# Designing a nanobody against a Sulfitobacter integrase

The target was an integrase, or possibly one domain of it, from an unclassified Sulfitobacter. The binder was a 124-residue nanobody, numbered sequentially along its chain, as was the target. All structures and binding outcomes were computed rather than measured.

Target sequence: MTISYRSIGPDGRHPMTGVLLNPYAIRRKFFTFDDAVTIWIMRLQCEDYVVIQHFMGACSYRIAEVLSGEVHPDAKNEAIRRLTC

Starting design: QVQLVESGGGLVQAGDSLTLSCAASGRTSSISAFGWFRQHPGKEREFVASIVWINGSTYYADSVKGRFTISRDDVKNMVYLQMNSLKPEDTAVYYCAAMLALSRVYRASNYNYWGQGTQVTVSS

Backbone model:
């Protein structure tokens, strides 16, 4: 799997949120609000689902919980605000 | 693989209203935002309005706030620009544009697909 340079900053963190994009070493069991905003930013910027799972260290159903609004329901609008300003 | 077709342009008088339509077809599920831009003779395209598809957020250039309204019809894949209280300075070619990766909506360079344009002429 090729890591997308578009999403990762020079320090291994997402440039808009500072969330560490740690592509395999540490698995996230739960997402913080900033994690959820980062997921939405990548989703809205057309990252493949598999790449998002890679960067967040989480399985597809954890990502789906964020994207459905079940977890961190305010993250979508915050991501949109940061992208569009 | 997205096609945008504008319609509804024409010649109107100052103070009139006009509705522009943009029909989107093709692989529209990947579009994150639609925008309207306009180009005055001899000038660069300038931002008019945009709508973020997933949450319906709207943005307007200061020069059109309160007069123009962008809206959408999700079922028909249509985007509309309702233009009220038209002024001669609104005379331009109006373009519909579509953005794939969501980013700053005011910048024309962030839009991937463009319509052919429709002329709006407002006489005094």
């Amino acid at each position: 799997m090729t890591i997308s340079y578009r999403s990762i900053g020079p320090d291994g963190r997402h440039p808009m949120t500072g969330v560490l994009l740690n592509p395999y070493a540490i698995r996230r069991k739960f997402f913080t609000f900033d994690d959820a905003v980062t997921i939405w930013i990548m989703r809205l910027q057309c990252e493949d689902y598999v790449v998002i799972q890679h960067f967040m260290g989480a399985c597809s159903y954890r990502i789906a919980e964020v994207l459905s609004g079940e977890v961190h329901p305010d993250a979508k609008n915050e991501a949109i605000r940061r992208l569009t300003c | 693989q997205v096609q945008l077709v504008e319609s509804g342009g024409g010649l109107v008088q100052a103070g009139d209203s006009l509705t522009l339509s943009c029909a989107a077809s093709g692989r529209t599920s990947s579009i994150s935002a639609f925008g309207w831009f306009r180009q005055h003779p001899g000038k660069e395209r300038e931002f008019v309005a945009s709508i973020v598809w997933i949450n319906g957020s709207t943005y307007y250039a200061d020069s059109v706030k309160g007069r123009f309204t962008i809206s959408r019809d999700d079922v028909k894949n249509m985007v509309y620009l309702q233009m009220n209280s038209l002024k001669p300075e609104d005379t331009a070619v109006y373009y519909c544009a579509a953005m794939l990766a969501l980013s700053r909506v005011y910048r024309a360079s962030n839009y991937n697909y463009w319509g052919q344009g429709t002329q709006v002429t407002v006489s005094s």

The nanobody sat against a largely helical surface. From CDR2, V52, I54 and N55 gathered around target I80, while Y59 hydrogen-bonded to target T84. From CDR3, A101, L102, R104 and V105 met target L44, Q45, I80 and the chain's end, L83 to C85. Each candidate was compared with the baseline, the best design up to that point.

## 1. S32N

Binder S32, in CDR1, had no steady contact with the target. The complex bearing S32N was predicted to be tighter than the starting one. Asparagine rested against target L44 and hydrogen-bonded to its backbone, although binder R104 lost its packing against target C85. The longer side chain probably bridged a gap that serine could not, and S32N entered the baseline.

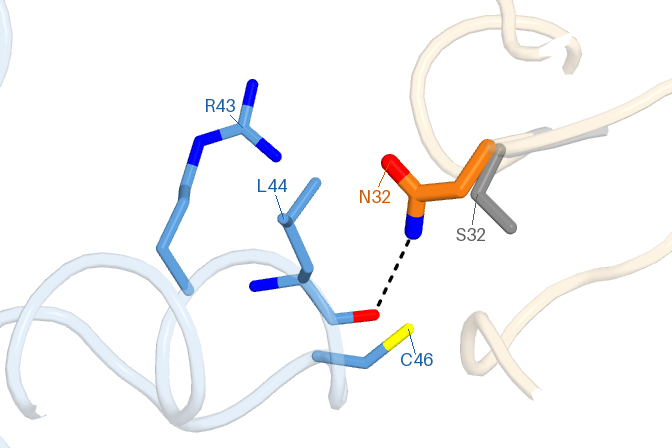
S32N near target R43, L44 and C46, with the old side chain gray, the new one orange and target residues blue. Each close-up shows one of several predicted models, with close polar atoms joined by dashes; the text follows the consensus of the predictions, so the two can differ.

## 2. R104K

Binder R104, in CDR3, formed a backbone-to-backbone hydrogen bond with target L83 and also bonded to the backbone of target C85. With R104K introduced, predicted affinity held steady. Lysine kept the L83 bond, which needs no particular side chain, and traded the C85 bond for packing, apparently an even exchange. The baseline kept arginine.

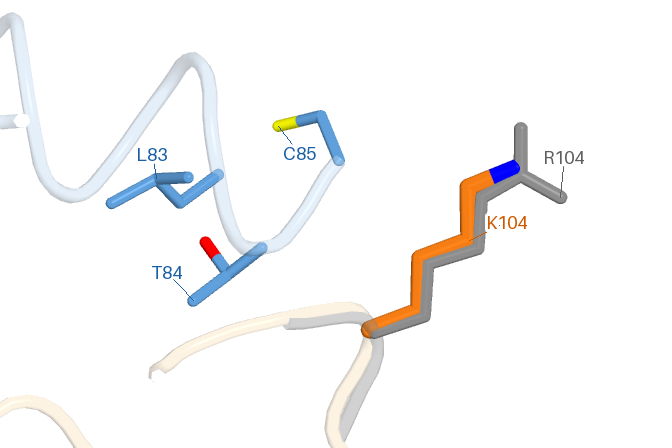
R104K beside target L83, T84 and C85.

## 3. L102E

Binder L102, in CDR3, nestled among target L44, I80, L83 and T84, with backbone hydrogen bonds involving L44 and Q45. Versus the baseline, L102E was predicted to bind far worse. The variant could not be placed reliably, plausibly because burying a carboxylate among nonpolar side chains is costly. Leucine stayed.

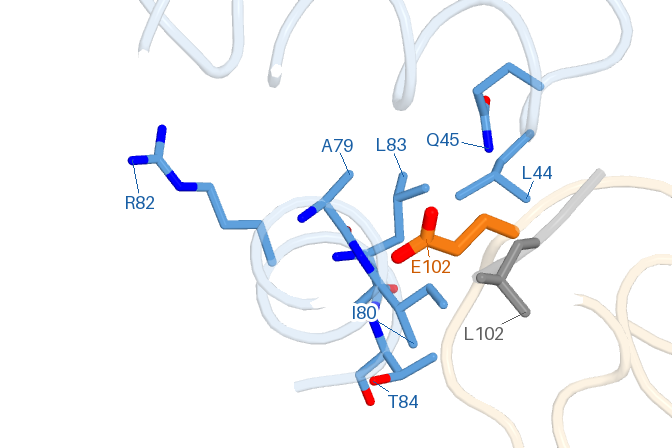
L102E laid onto the earlier pose, among target L44, Q45, I80, L83 and T84.

## 4. N55W

Binder N55, in CDR2, hydrogen-bonded to target N77 and leaned on target I80. The computed binding of the N55W variant was far inferior to the baseline's, and no dependable pose emerged. The bulky indole probably could not reproduce the small amide's fit, so asparagine remained.

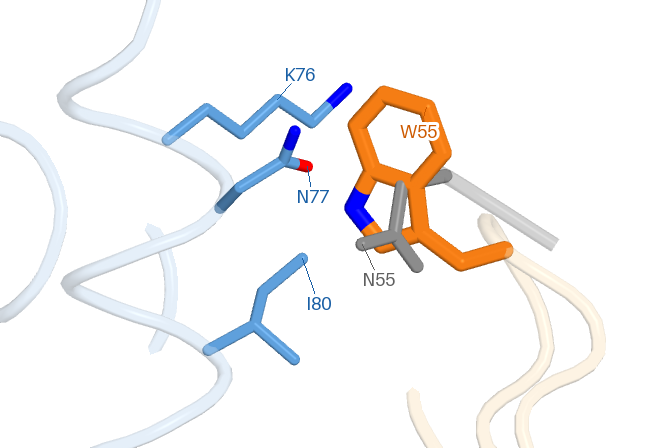
N55W near target K76, N77 and I80.

## 5. I54Q and S109E

Binder I54, in CDR2, lay against target W40 and K76, while binder S109, in CDR3, had no steady contact. The complex bearing both substitutions was predicted to be tighter than the baseline. Q54 kept W40, reached target L44 and made a backbone hydrogen bond with K76; E109 stayed clear of the target. Glutamine may suit this mixed polar and nonpolar patch, but neither substitution was tested alone. Both were carried forward.

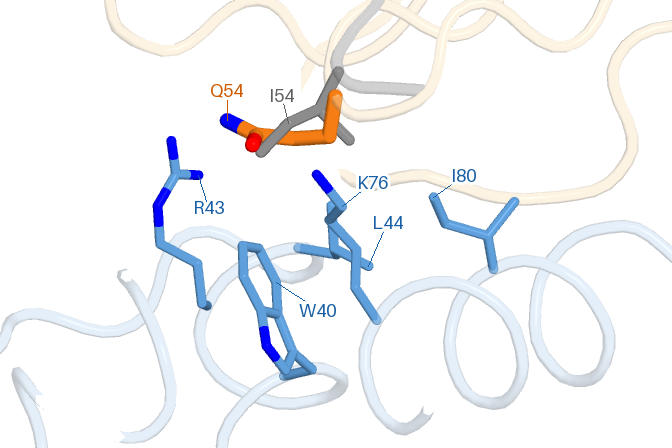
I54Q among target W40, R43, L44, K76 and I80.

## 6. N55Q

Binder N55 still engaged target N77 and I80. With N55Q introduced, predicted affinity fell sharply, and the binding geometry became uncertain. Glutamine is the same amide with one more methylene, so this result, together with N55W, suggested that the site demands a short side chain. The candidate was dropped.

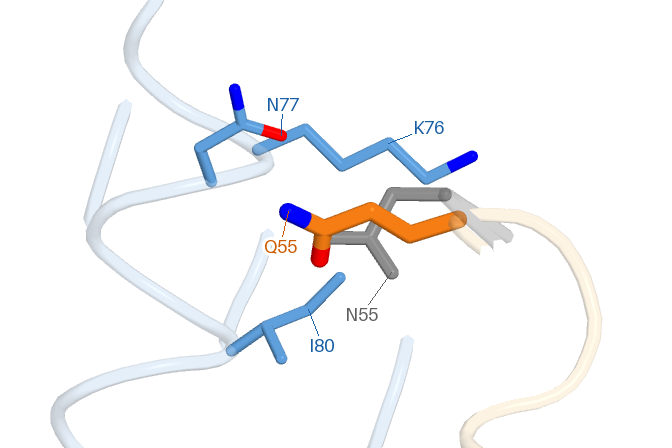
N55Q near target K76, N77 and I80.

## 7. N32K

Binder N32 now hydrogen-bonded to target R43 as well as engaging L44. Versus the baseline, N32K was expected to bind far worse, and it yielded no trustworthy pose. Lysine cannot accept a hydrogen bond through its charged amine and would bring positive charge near R43, either of which could explain the loss. N32 was retained.

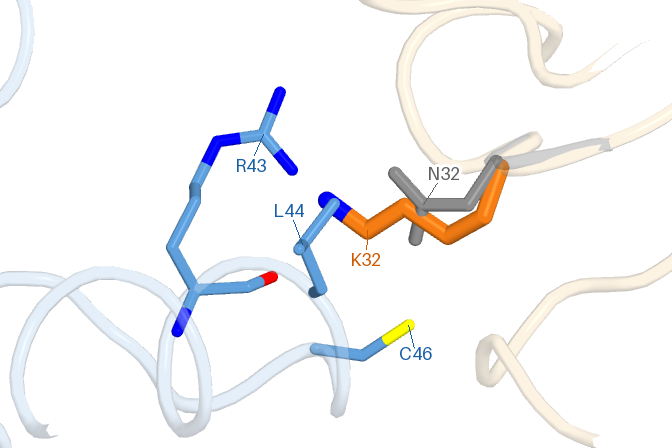
N32K laid onto the earlier pose, near target R43, L44 and C46.

## 8. A101N

Binder A101, in CDR3, rested on target Q45. In the model, binding of the A101N variant was indistinguishable from the baseline's. Asparagine made the same contact without adding a hydrogen bond, suggesting room for an amide but no reward for it. Alanine stayed.

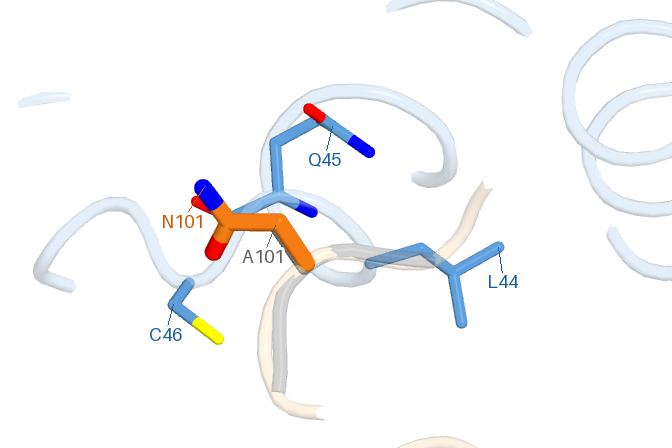
A101N beside target L44, Q45 and C46.

## 9. S103L

Binder S103, in CDR3, only grazed target L83 and T84. The complex bearing S103L was predicted to be looser than the baseline. Leucine brushed the same residues and target Q45, so its extra bulk found no firm seat. These faint contacts did not explain the decline, and the substitution was discarded.

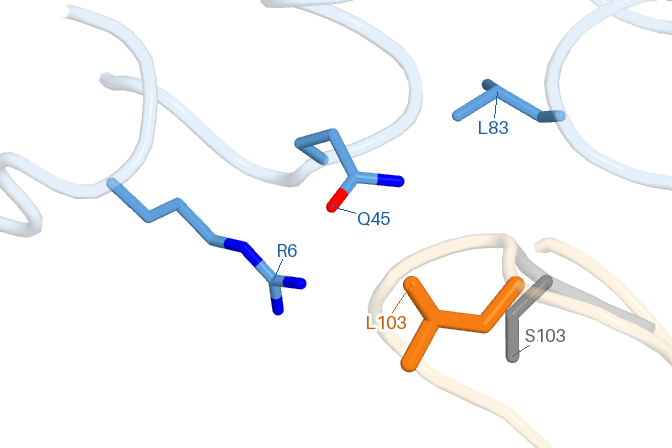
S103L with target R6, Q45 and L83.

## 10. N32V and Q54W

Binder N32 engaged target R43 and L44, and binder Q54 engaged target W40, L44 and K76. With N32V and Q54W introduced, predicted affinity fell steeply, leaving no reliable pose. Valine has no side-chain hydrogen-bonding group and tryptophan may have crowded the site, but their effects could not be separated. Neither was kept.

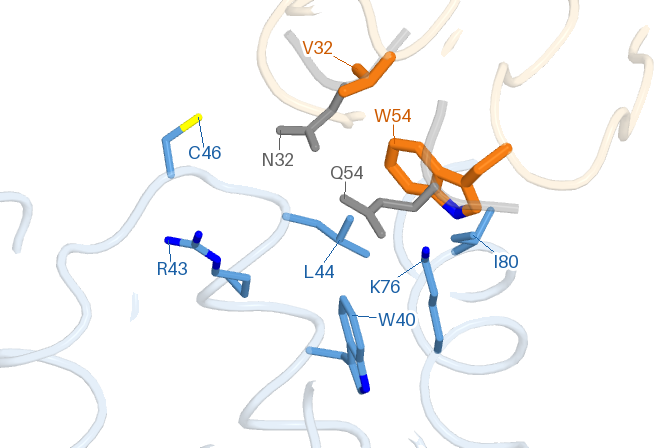
N32V and Q54W with target W40, R43, L44, C46, K76 and I80.

## 11. L102F

Binder L102 still sat among target L44, I80, L83 and T84. Versus the baseline, L102F was predicted to bind far worse, and its placement was unresolved. Phenylalanine is nonpolar but larger and flatter than leucine, so the pocket seemed to select for shape as well as hydrophobicity. Leucine was kept.

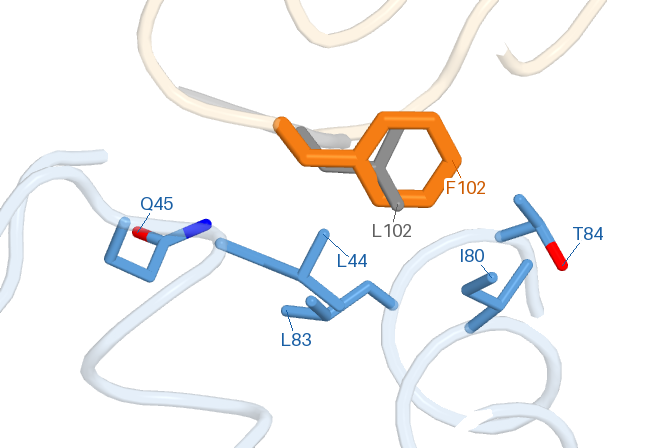
L102F among target L44, Q45, I80, L83 and T84.

## 12. A101S and V105A

In CDR3, binder A101 contacted target Q45, and binder V105 lightly touched target T84. Set against the baseline, this variant's computed binding was inferior. S101 still met Q45, but A105 lost steady contact. Binder Y59 gained packing against T84, while binder L102 lost its backbone hydrogen bond with Q45. The loop may have shifted, though neither substitution could be singled out, and both were dropped.

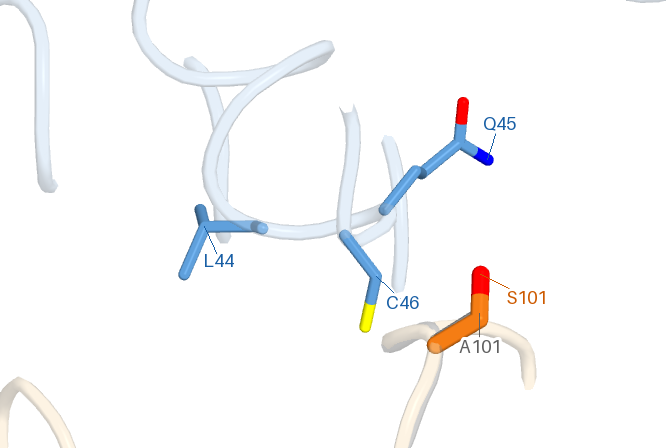
A101S beside target L44, Q45 and C46.

## 13. Y59D, L100Q and V105T

Binder Y59 hydrogen-bonded to target T84. In CDR3, binder L100 skimmed target L44 and C46, and V105 skimmed T84. The complex bearing all three substitutions was predicted to be far looser than the baseline, with no credible pose. Aspartate may have been too short to reach T84, but the other substitutions could also have contributed. The baseline stood.

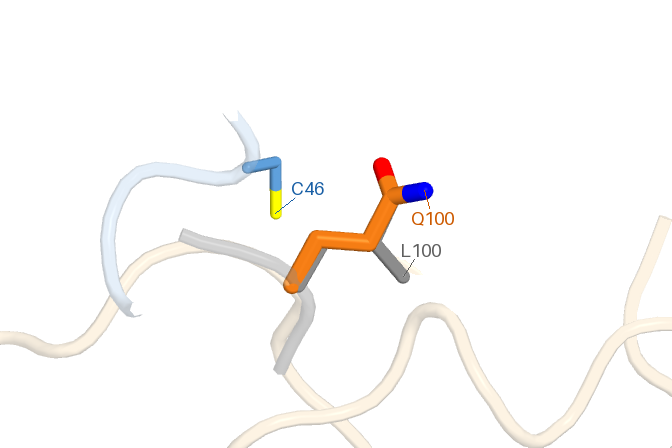
L100Q laid onto the earlier pose, near target C46.

## 14. S103T, V105Q and Y106G

In CDR3, binder S103 grazed target L83 and T84, V105 grazed T84, and Y106 had no steady contact. With S103T, V105Q and Y106G introduced, predicted affinity rose. The contacts were essentially unchanged and did not explain the gain. An effect on loop conformation was possible, but no single substitution could be credited. All three joined the baseline.

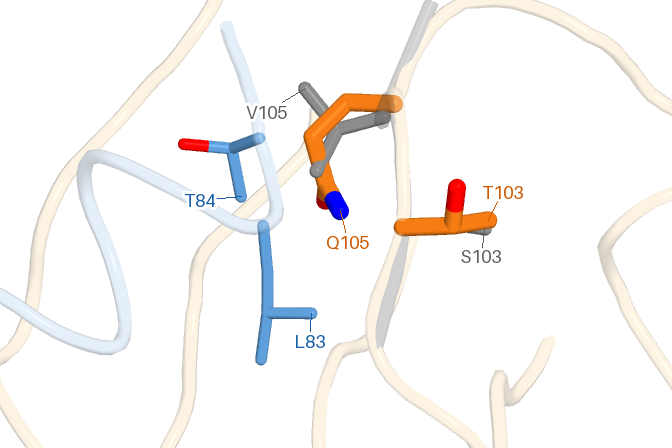
S103T and V105Q beside target L83 and T84.

## 15. V52N

Binder V52, in CDR2, pressed against target I80. Versus the baseline, V52N was expected to bind far worse. Asparagine still touched I80, but binder N32 lost its hydrogen bond to target R43, and binder Q54 lost contact with target W40. A polar amide against isoleucine probably unsettled the wider interface, and valine stayed.

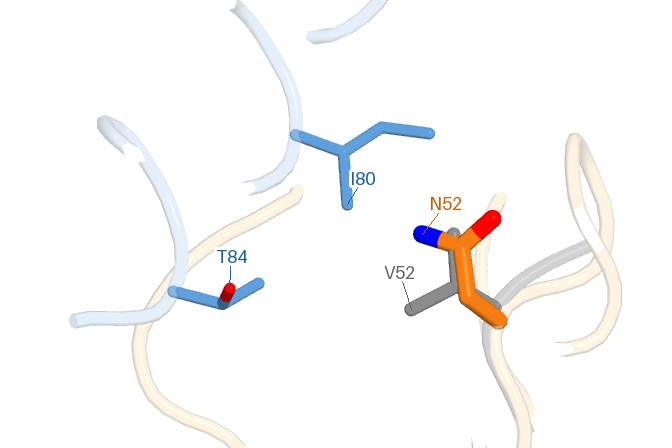
V52N beside target I80 and T84.

## 16. S30D, A101N and L102P

Binder S30, in CDR1, brushed target C46; binder A101 met target Q45; and binder L102 occupied its nonpolar pocket. This variant's modelled binding was far inferior to the baseline's, and no pose could be trusted. A101N alone had been neutral earlier. Proline was the likeliest cause, since it lacks both leucine's reach and a backbone NH, although S30D could not be excluded. None was adopted.

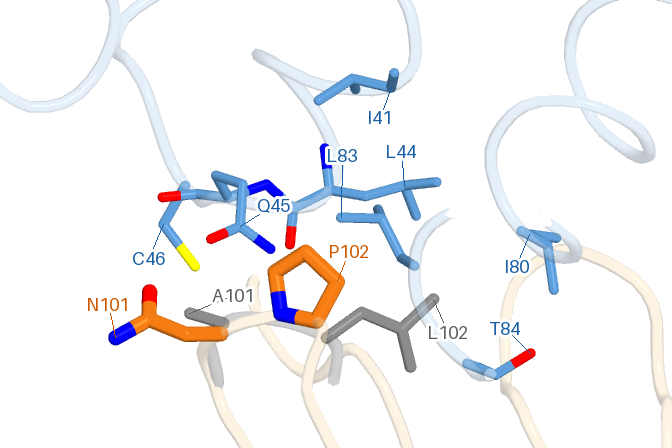
A101N and L102P laid onto the earlier pose, with target L44, Q45, I80, L83 and T84.

## The best design

Candidate 14 was the best overall, carrying S32N, I54Q, S103T, V105Q, Y106G and S109E. Its interface was modelled with confidence, and it was predicted to bind far better than the starting design.

Final design: QVQLVESGGGLVQAGDSLTLSCAASGRTSSINAFGWFRQHPGKEREFVASIVWQNGSTYYADSVKGRFTISRDDVKNMVYLQMNSLKPEDTAVYYCAAMLALTRQGRAENYNYWGQGTQVTVSS

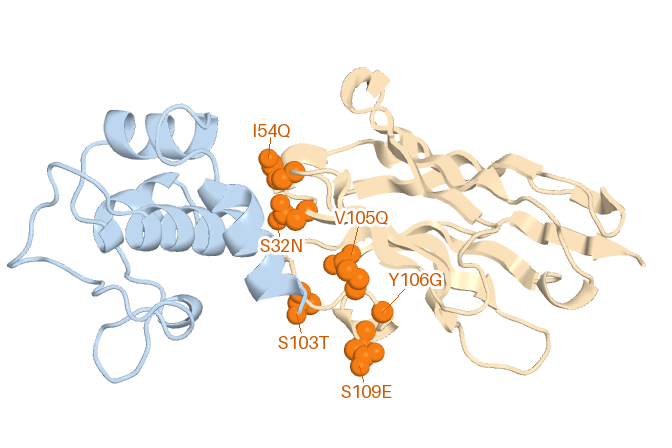
The whole final complex, with the target pale blue, the binder pale orange and side chains that differ from the start as orange spheres.

## What this target wants from a binder

The predictions favored a closely fitted nonpolar center: leucine at binder position 102, among target L44, I80, L83 and T84, and valine at 52, against I80. Around it they favored short amides, with binder N32 bonding to target R43 and the L44 backbone, and binder N55 to target N77. Binder Q54, against target W40, L44 and K76, and binder Y59, bonding to target T84, also carried the interface, though neither was tested alone. Binder position 101 accepted alanine or asparagine, and 104 accepted arginine or lysine.

The predictions disfavored charge or an aromatic ring at 102, a polar amide at 52, larger side chains at 55, lysine at 32 and leucine at 103. Even similar chemistry was no safeguard when the side chain's length or shape changed at 55 or 102.